# Substitutions in a nanobody designed against a DUF3574 protein

The target is a bacterial DUF3574 domain-containing protein.

Target sequence: MATRPNAIKATLFFPLFDNDGNPFDQETWRWWQREMKRLDVDFSELGLAGGAWRGQKDRCRWIMTVIREEKLTEIREFLREARTRFGQTVMYLDYHPVFLDLVK

Starting nanobody, numbered sequentially: EVQLVESGGGLVQPGGSLRLSCTTSTSLSSLDYVGWYRQAPGKQRELVASISSYGSTDYADSMKGRFTISRDNARNTVFLEMNNLTTEDTAVYYCNALRFPGVLDYEVYWGQGTQVTVSS

Predicted structure:
Amino acid sequence: MATRPNAIKATLFFPLFDNDGNPFDQETWRWWQREMKRLDVDFSELGLAGGAWRGQKDRCRWIMTVIREEKLTEIREFLREARTRFGQTVMYLDYHPVFLDLVK
Amino acid sequence: EVQLVESGGGLVQPGGSLRLSCTTSTSLSSLDYVGWYRQAPGKQRELVASISSYGSTDYADSMKGRFTISRDNARNTVFLEMNNLTTEDTAVYYCNALRFPGVLDYEVYWGQGTQVTVSS
């Protein structure tokens, strides 16, 4: 008998620096903090992630969360606004189903 | 609040060297990144070099080989060694610090800047 996934594990990246290498101002990060808290899910910050795109180094905050599927819509809406606030062409979201077991 | 105080700027001839210092009002080990940025008249501020609390460094491509960033935790100071300077290096140099004190936190600090002028 097949078992099925019961949660979604999602990964988000948020840049530390704009496309010119300048850090974002405090008001941008305050907006980000308010929105992350408004989503009302447990986020884990896994540290800073580096990546290279054609010789550029991206420094990003690496965020993971395990959520119910319906939260994806709220996360996408938040990321659409974040794209504008962080001056990015796109914002990263990947996710996959997982079997969540909270062992007693 | 973290305060950043730059020093070591000044007038230097082409080919010369300078060392800039950024002294922090808090323990340097509590700052996740400290970096040097510069702004020449009529230009946007640009990264020169940054160093993380773990010692990882990043340099703008045009600075590689000429500039070295380093940290001295005992003196709460980050240094920028600048060698083989040209007139294109004339700018105000700013110290910046980033601090992540908790999950989802973010703090940004800037110094007032120090002028570097390279001229004959």
């Amino acid at each position: 008998m097949a078992t099925r996934p019961n949660a979604i594990k999602a990964t988000l990246f948020f840049p530390l620096f704009d496309n010119d290498g300048n850090p974002f101002d405090q008001e941008t990060w305050r907006w980000w903090q308010r929105e992350m808290k408004r989503l009302d899910v447990d986020f884990s910050e896994l540290g800073l992630a580096g990546g290279a795109w054609r010789g550029q180094k991206d420094r990003c905050r690496w965020i993971m969360t395990v959520i119910r599927e319906e939260k994806l819509t709220e996360i996408r809406e938040f990321l659409r606004e974040a794209r504008t606030r962080f001056g990015q062409t796109v914002m990263y979201l990947d996710y996959h189903p997982v079997f969540l077991d909270l062992v007693k | 609040e973290v305060q950043l105080v730059e020093s070591g700027g000044g007038l230097v001839q082409p080919g010369g060297s300078l060392r800039l210092s950024c002294t922090t009002s808090t323990s340097l080990s509590s700052l996740d990144y400290v970096g040097w940025y510069r702004q020449a008249p009529g230009k946007q501020r640009e990264l020169v070099a940054s160093i993380s609390s773990y010692g990882s460094t990043d340099y703008a491509d045009s600075m590689k080989g000429r500039f070295t960033i380093s940290r001295d935790n005992a003196r709460n100071t980050v240094f920028l060694e600048m060698n083989n300077l040209t007139t294109e290096d004339t700018a105000v140099y700013y110290c910046n610090a980033l601090r992540f004190p908790g999950v989802l936190d973010y703090e940004v600090y800037w110094g007032q800047g120090t002028q570097v002028t390279v001229s004959s």

All structures and outcomes here are computed rather than measured, and real binding may differ.

## Design 1: T57D

The predicted change in binding for T57D is essentially nil. The binder's Thr57, in CDR2, only grazes target Arg59, and aspartate finds no lasting partner. Although binder Tyr54 gains packing on target Leu48, the starting design remains the incumbent.

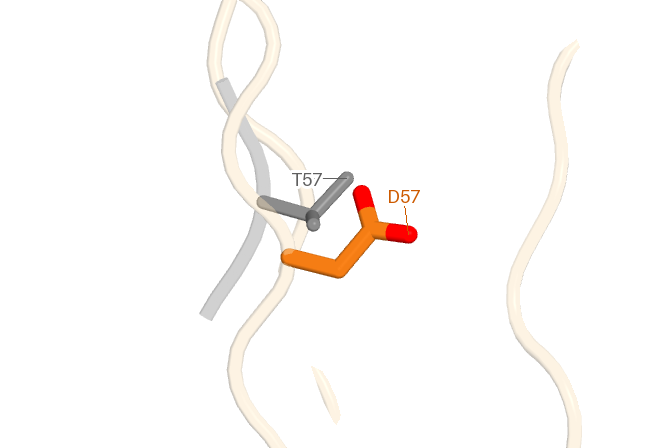
T57D, with no target residue near enough to draw; close-ups show old side chains gray, new ones orange and target residues blue. These views use one predicted model apiece and draw its polar contacts as dashes; the text goes by what most predictions agree on, which may be fewer bonds.

## Design 2: Y106I

If Y106I is made, the binder is predicted to bind far better, and this design becomes the incumbent. In CDR3, isoleucine loses tyrosine's hydrogen bond to target Trp29 but still packs on that ring and keeps the backbone bond to Gln26. Elsewhere, binder Tyr37 meets target Asn22, and binder Thr57 forms a backbone hydrogen bond with target Lys57. The benefit may lie in how the whole binder settles, since the local contacts hardly explain it.

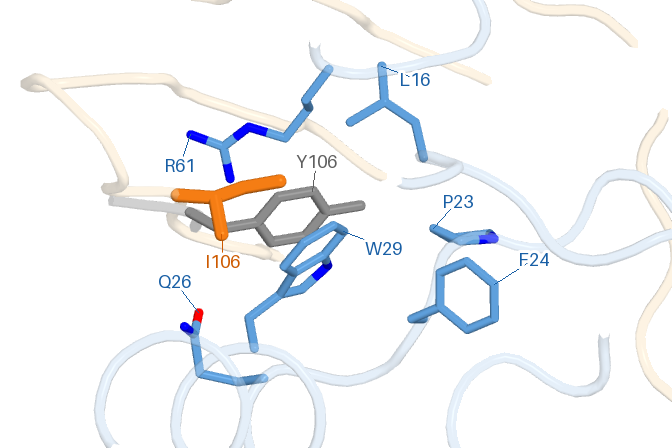
Y106I beside target Gln26 and Trp29.

## Design 3: N96S/G102F/D105E

N96S/G102F/D105E against the incumbent is a predicted tie and is not kept. Within CDR3, Ser96 brushes target Pro23 as asparagine did, and Phe102 makes no stable contact. Glu105 loses the hydrogen bond to target Gln33 but keeps the backbone bond to Arg61, suggesting that the Gln33 bond is dispensable.

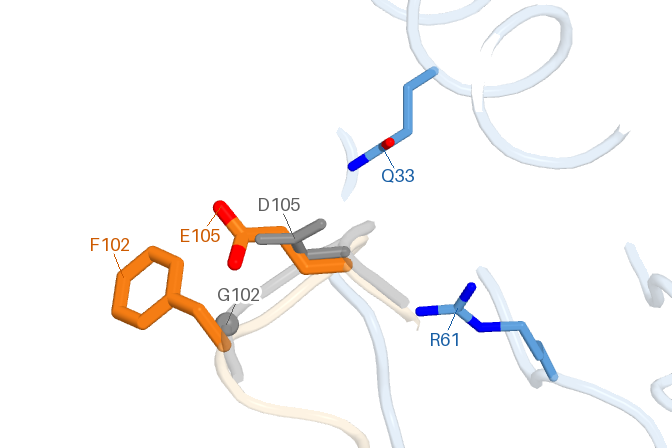
D105E and G102F with target Gln33 and Arg61.

## Design 4: L98Y/L104A/D105N/I106M

The L98Y/L104A/D105N/I106M change seems to hurt predicted binding badly and is dropped. The model cannot place this binder reliably. In the incumbent, Leu98 rests on target Phe17, Ile106 on Trp29, and Leu104 on Trp32, Met36 and Phe43. Alanine would leave much of that last hydrophobic patch uncovered, though any of the substitutions could contribute.

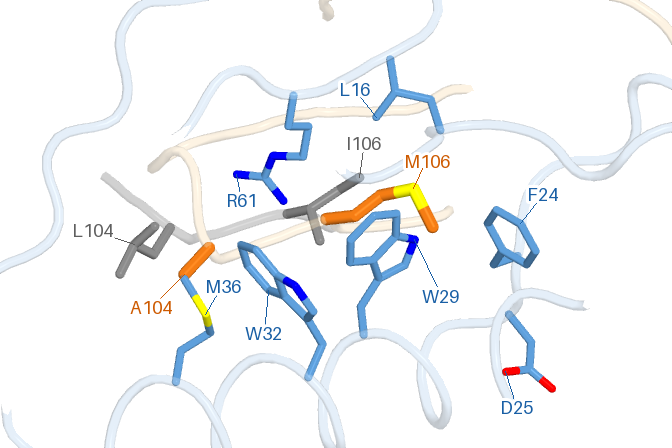
L104A and I106M laid onto the earlier pose, near target Trp29, Trp32 and Met36.

## Design 5: S50Y/D58E/D105E/I106L

As for S50Y/D58E/D105E/I106L, the binder ends up with far worse predicted binding, and the incumbent stands. No dependable pose emerges. The binder's Ser50 and Asp58, in CDR2, had no persistent contacts to lose, and Glu105 was tolerated in design 3. Crowding by Tyr50 or an altered fit of Leu106 against target Trp29 is possible, but neither is isolated.

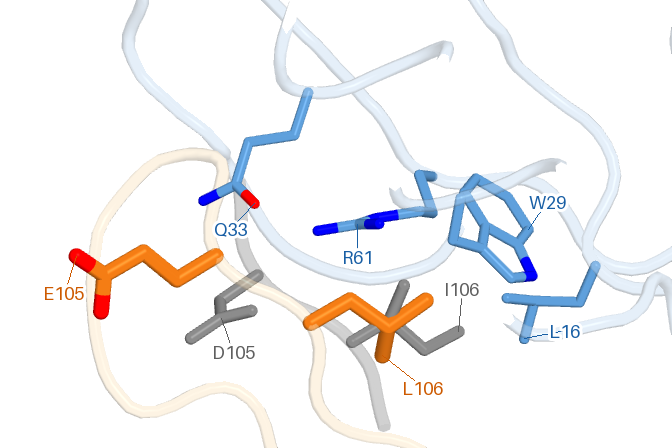
I106L and D105E near target Trp29, Gln33 and Arg61.

## Design 6: D58V/I106V/V108N

The binder with D58V/I106V/V108N is a weaker predicted hit than the incumbent and is set aside. Its Val58 remains unengaged, while Val106 still touches target Trp29. Asn108, in CDR3, gives up packing on target Gln26 and hydrogen-bonds to the backbone of Phe24. Both CDR3 positions lose their backbone bonds to Gln26, which may loosen this end of the loop.

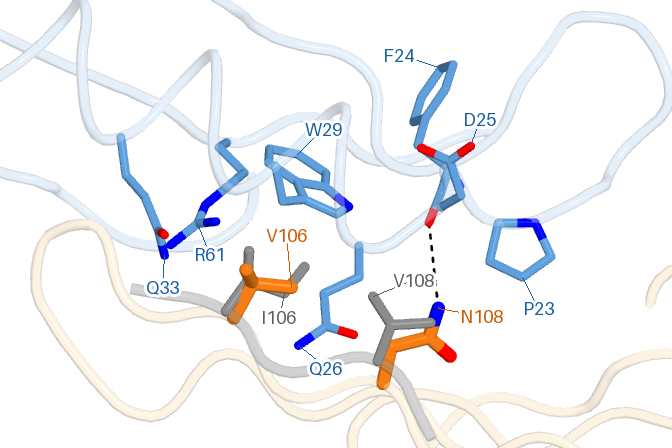
I106V and V108N near target Phe24, Gln26 and Trp29.

## Design 7: T57L/N96P/L104A

For T57L/N96P/L104A, the computed change in binding is a large decrease, so the incumbent stays. Binder Leu57 loses the backbone bond to target Lys57, and Pro96 has no lasting contact. Ala104 still touches target Trp32 and Met36, but loses Phe43 and the backbone bonds to Gln33 and Glu45. A methyl group is probably too small an anchor, although proline could also distort the base of CDR3.

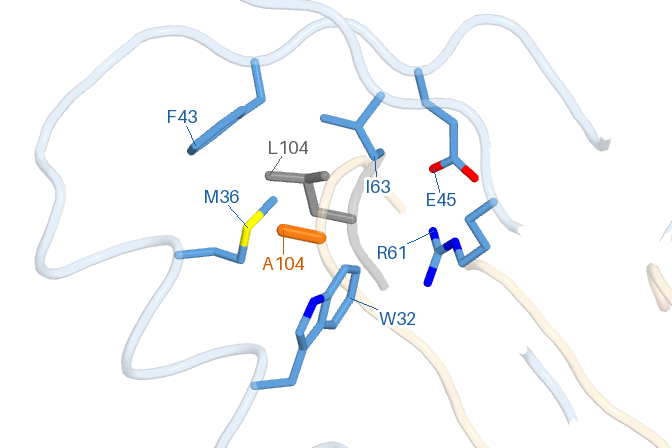
L104A among target Trp32, Met36, Phe43 and Glu45.

## Design 8: Y33F/F100L/V108D

If Y33F/F100L/V108D is made, binding is expected to be far worse. The design has no credible pose and is discarded. The incumbent's Tyr33, in CDR1, packs on target Leu16, Phe17 and Leu48, and its Phe100, in CDR3, on Leu16, Leu48 and Arg61. Both replacements are hydrophobic, whereas Asp108 puts a charge where valine packed on target Gln26. That makes aspartate a plausible but unproven cause.

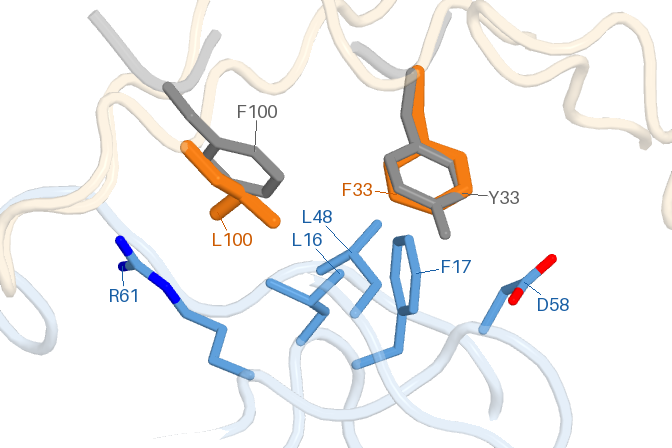
Y33F and F100L laid onto the earlier pose, near target Leu16, Phe17 and Leu48.

## Design 9: Y33H/N96Y/L104R/D105W

Y33H/N96Y/L104R/D105W versus the incumbent comes out even in predicted binding and is not adopted. Binder His33 keeps target Phe17 and bonds to the backbone of target Asp58, while Tyr96 packs on Phe17 and Pro23. Arg104 leaves target Trp32 but lies along Met36, Lys37 and Phe43, hydrogen-bonding to the Val41 backbone. Its long aliphatic stem may partly stand in for leucine. Trp105 packs on target Gln33 and preserves the backbone bond to Arg61.

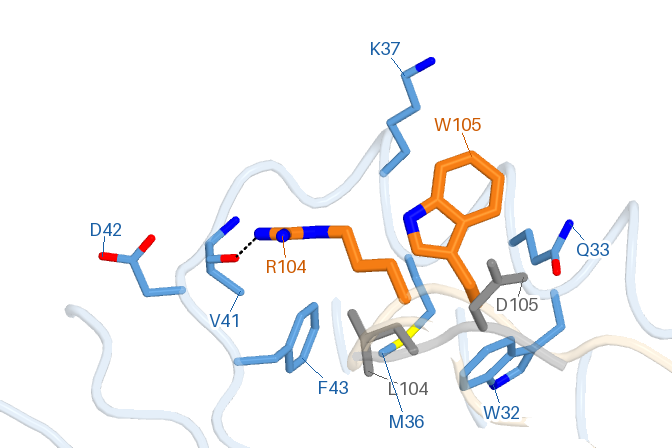
L104R and D105W with target Gln33, Met36, Val41 and Phe43.

## Design 10: D58Y/D105E/I106F/V108L

The D58Y/D105E/I106F/V108L change appears to do serious harm to modelled binding and is not retained. Binder Tyr58 only skims target Arg59, and Glu105 loses the bond to Gln33. Phe106 stays on target Trp29 and Leu108 moves onto Pro23 and Asp25, but neither keeps its backbone bond to Gln26. Binder Leu104 also loses target Phe43, so CDR3 may be seated less well overall.

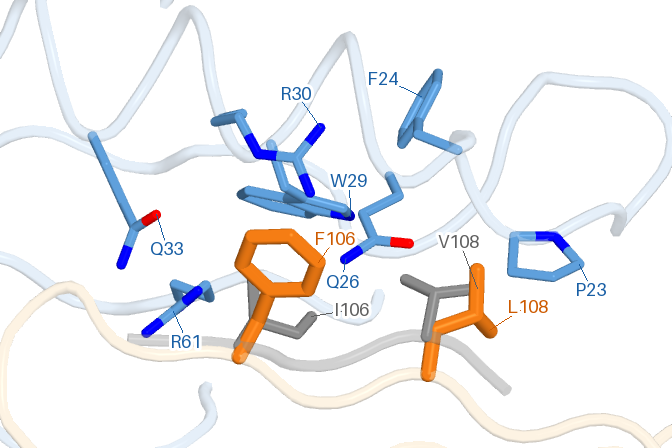
I106F and V108L near target Pro23, Gln26 and Trp29.

## Design 11: Y33L/L98I/V108L

With Y33L/L98I/V108L, the binder ends up binding better in the prediction and becomes the incumbent. Its Leu33 packs on target Phe17 and Arg59, giving up Leu16 and Leu48, while Ile98 extends from Phe17 to Leu16 and Pro23. Leu108 adds target Pro23 and, this time, keeps both the packing and the backbone bond at Gln26. Aliphatic side chains seem to suit this nonpolar loop surface, though the credit is shared.

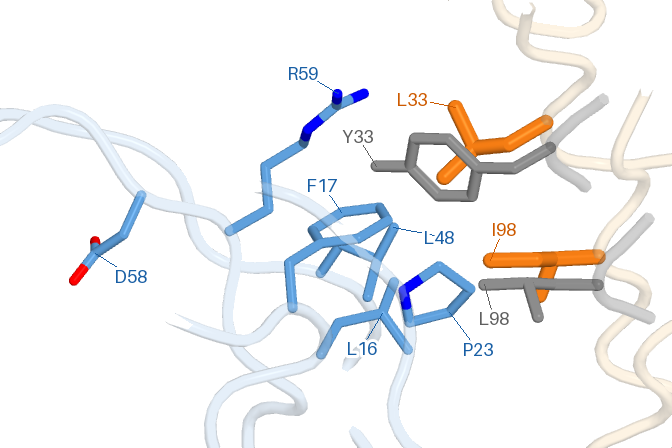
Y33L and L98I near target Leu16, Phe17, Pro23 and Arg59.

## Design 12: L108E

The binder with L108E is a much weaker predicted hit than the incumbent, which stays. This substitution alone leaves the model without a trustworthy pose. Leucine packed on target Pro23 and Gln26, and a carboxylate there would probably be costly to strip of water, with target Asp25 nearby to repel it. The same reasoning fits Asp108 in design 8.

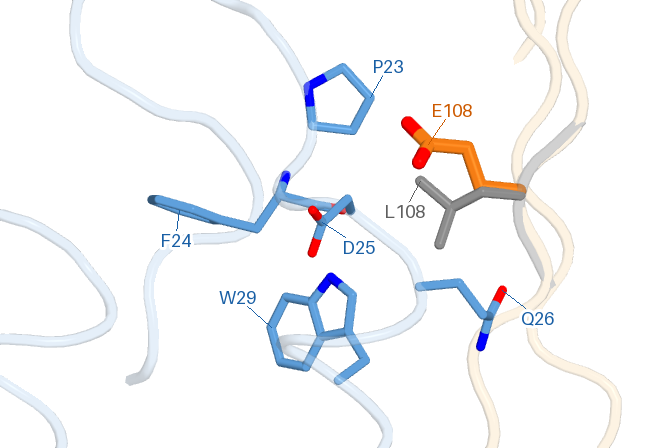
L108E laid onto the earlier pose, beside target Pro23, Asp25 and Gln26.

## Design 13: F100W/G102S/L104E/L108S

The expected effect of F100W/G102S/L104E/L108S on binding is a steep decline, and it is not carried forward. Its placement is uncertain, so only the old contacts offer clues. Binder Gly102 contributed little, but Trp100 adds bulk at a packed site and Ser108 removes nonpolar surface from target Pro23. Glu104 would bring a negative charge to the hydrophobic patch beside target Glu45.

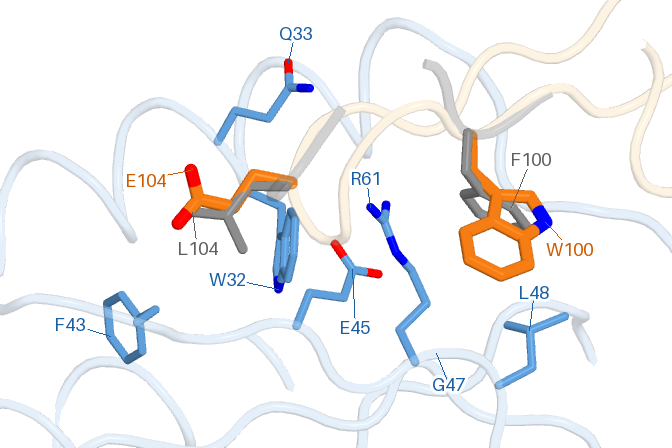
F100W and L104E laid onto the earlier pose, near target Trp32, Phe43, Glu45 and Leu48.

## Design 14: D58Q

If D58Q is made, the binder is predicted to bind about equally well, leaving the incumbent in place. In the incumbent, binder Asp58 now forms a salt bridge with target Lys57, whereas glutamine merely brushes Lys57 and Arg59. The bridge seems to be worth little, as is common for ion pairs that compete with water.

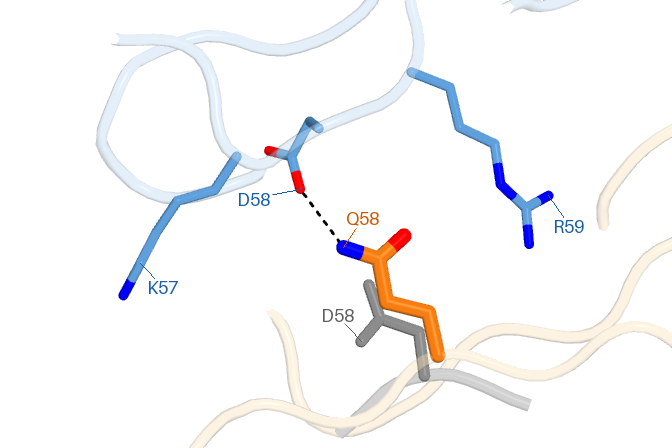
Binder substitution D58Q beside target Lys57, Asp58 and Arg59.

## Design 15: F100E/I106N/L108W

F100E/I106N/L108W against the incumbent leaves a large predicted advantage with the incumbent, which is kept. No convincing complex is found. Binder Glu100 and Asn106 put polar groups where hydrophobic ones met target Leu16, Leu48 and Trp29, and Trp108 may be too bulky beside Pro23. Their separate effects are unknown.

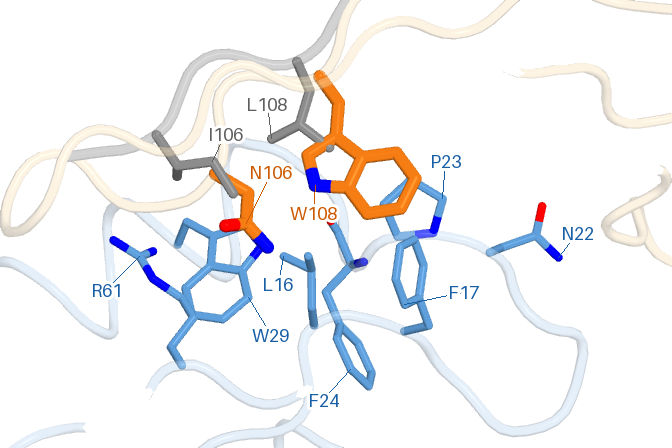
L108W and I106N laid onto the earlier pose, near target Pro23 and Trp29.

## Design 16: I106Y

The I106Y change seems to do little to predicted binding and is not adopted. The restored tyrosine keeps the contacts with target Trp29 and Gln26 and adds a hydrogen bond to the Phe24 backbone. Binder Ser56 gains bonds to target Arg59, while binder Ile98 and Leu108 lose some packing. Isoleucine's large advantage in design 2 therefore appears to depend on the surrounding residues, which have since changed.

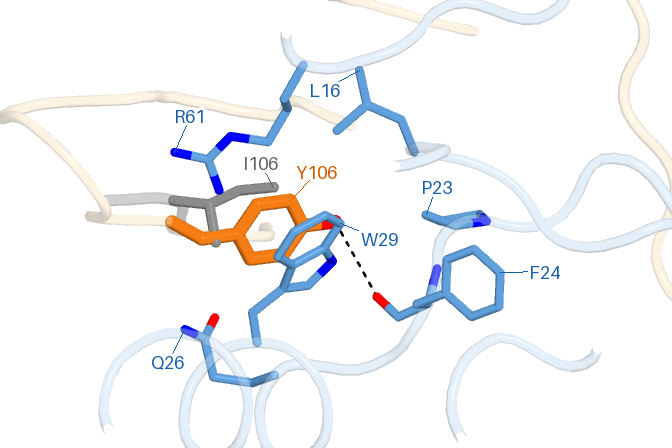
I106Y with target Phe24, Gln26 and Trp29.

## Design 17: G102N/L104I/L108F

As for G102N/L104I/L108F, computed binding ends up far worse, and the incumbent holds. The model settles on no reliable arrangement. Both binder leucines are replaced by hydrophobic residues, so shape may matter: isoleucine branches closer to the backbone, and phenylalanine is broader. Asn102 also removes glycine's flexibility, and the cause cannot be singled out.

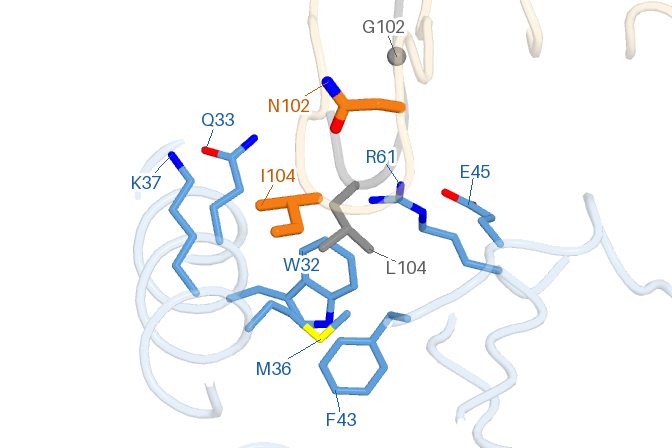
L104I and G102N laid onto the earlier pose, near target Trp32, Met36 and Glu45.

## Design 18: S53I/D58L/F100L/I106Y

The binder with S53I/D58L/F100L/I106Y is a much stronger predicted hit and replaces the incumbent. In CDR2, Ile53 lightly touches target Leu48, and Leu58 trades the salt bridge for packing on target Gln56. Leu100 keeps target Leu16 and Arg61 but releases Leu48. Tyr106 packs on target Leu16 and Trp29, without the backbone bond to Gln26.

Binder Ser50 now hydrogen-bonds to target Arg59 and binder Ser52 to target Asp58, while framework contacts with target Asn22 disappear. Closer engagement of CDR2 may explain the gain. I106Y alone was neutral, and the other substitutions are not isolated.

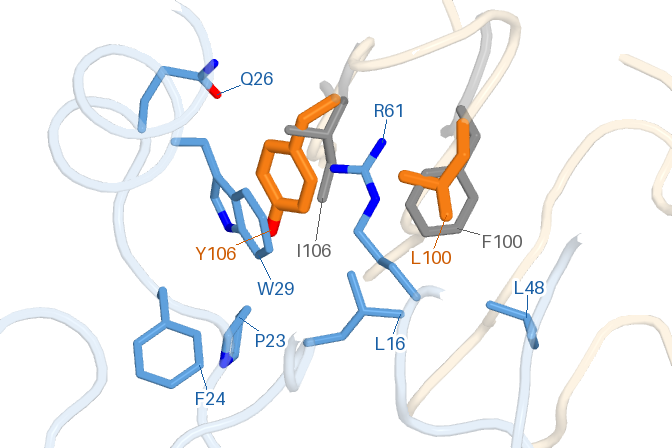
I106Y and F100L near target Leu16, Trp29 and Arg61.

## The final design

Design 18 is the overall best, with a confidently modelled interface and far better predicted binding than the start. It carries Y33L/S53I/D58L/L98I/F100L/L108L's predecessor Val108 replaced by leucine, while position 106 returns to tyrosine.

Final sequence: EVQLVESGGGLVQPGGSLRLSCTTSTSLSSLDLVGWYRQAPGKQRELVASISIYGSTLYADSMKGRFTISRDNARNTVFLEMNNLTTEDTAVYYCNAIRLPGVLDYELYWGQGTQVTVSS

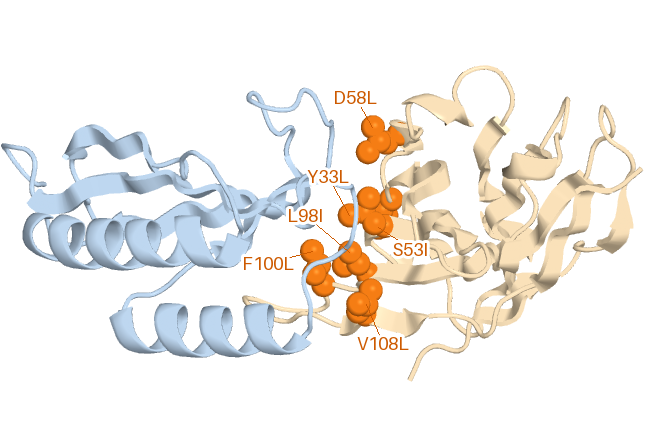
The final complex, with the target pale blue, the binder pale orange and side chains that differ from the start as orange spheres.

## What the target wants

The predictions favor a largely hydrophobic CDR3. Leucine at binder position 104 covers target Trp32 and Met36 while its backbone bonds to Gln33 and Glu45. Position 106 takes isoleucine or tyrosine against target Trp29, depending on context. Position 108 suits leucine on target Pro23, which framework Tyr37 and Trp110 also contact. Binder Leu33, Ile98 and Leu100 cover the surface formed by target Leu16, Phe17 and Leu48.

In CDR2, the favored design uses serines at 50, 52 and 56 to hydrogen-bond with target Asp58 and Arg59, flanked by packing from binder Tyr54 and Leu58. Binder position 105 tolerates varied side chains while its backbone holds target Arg61.

The clearest thing to avoid is a negative charge at binder position 108. Other polar or aromatic residues there, alanine, glutamate or isoleucine at 104, and glutamate or tryptophan at 100 also accompany poorer predicted binding, though only in combinations.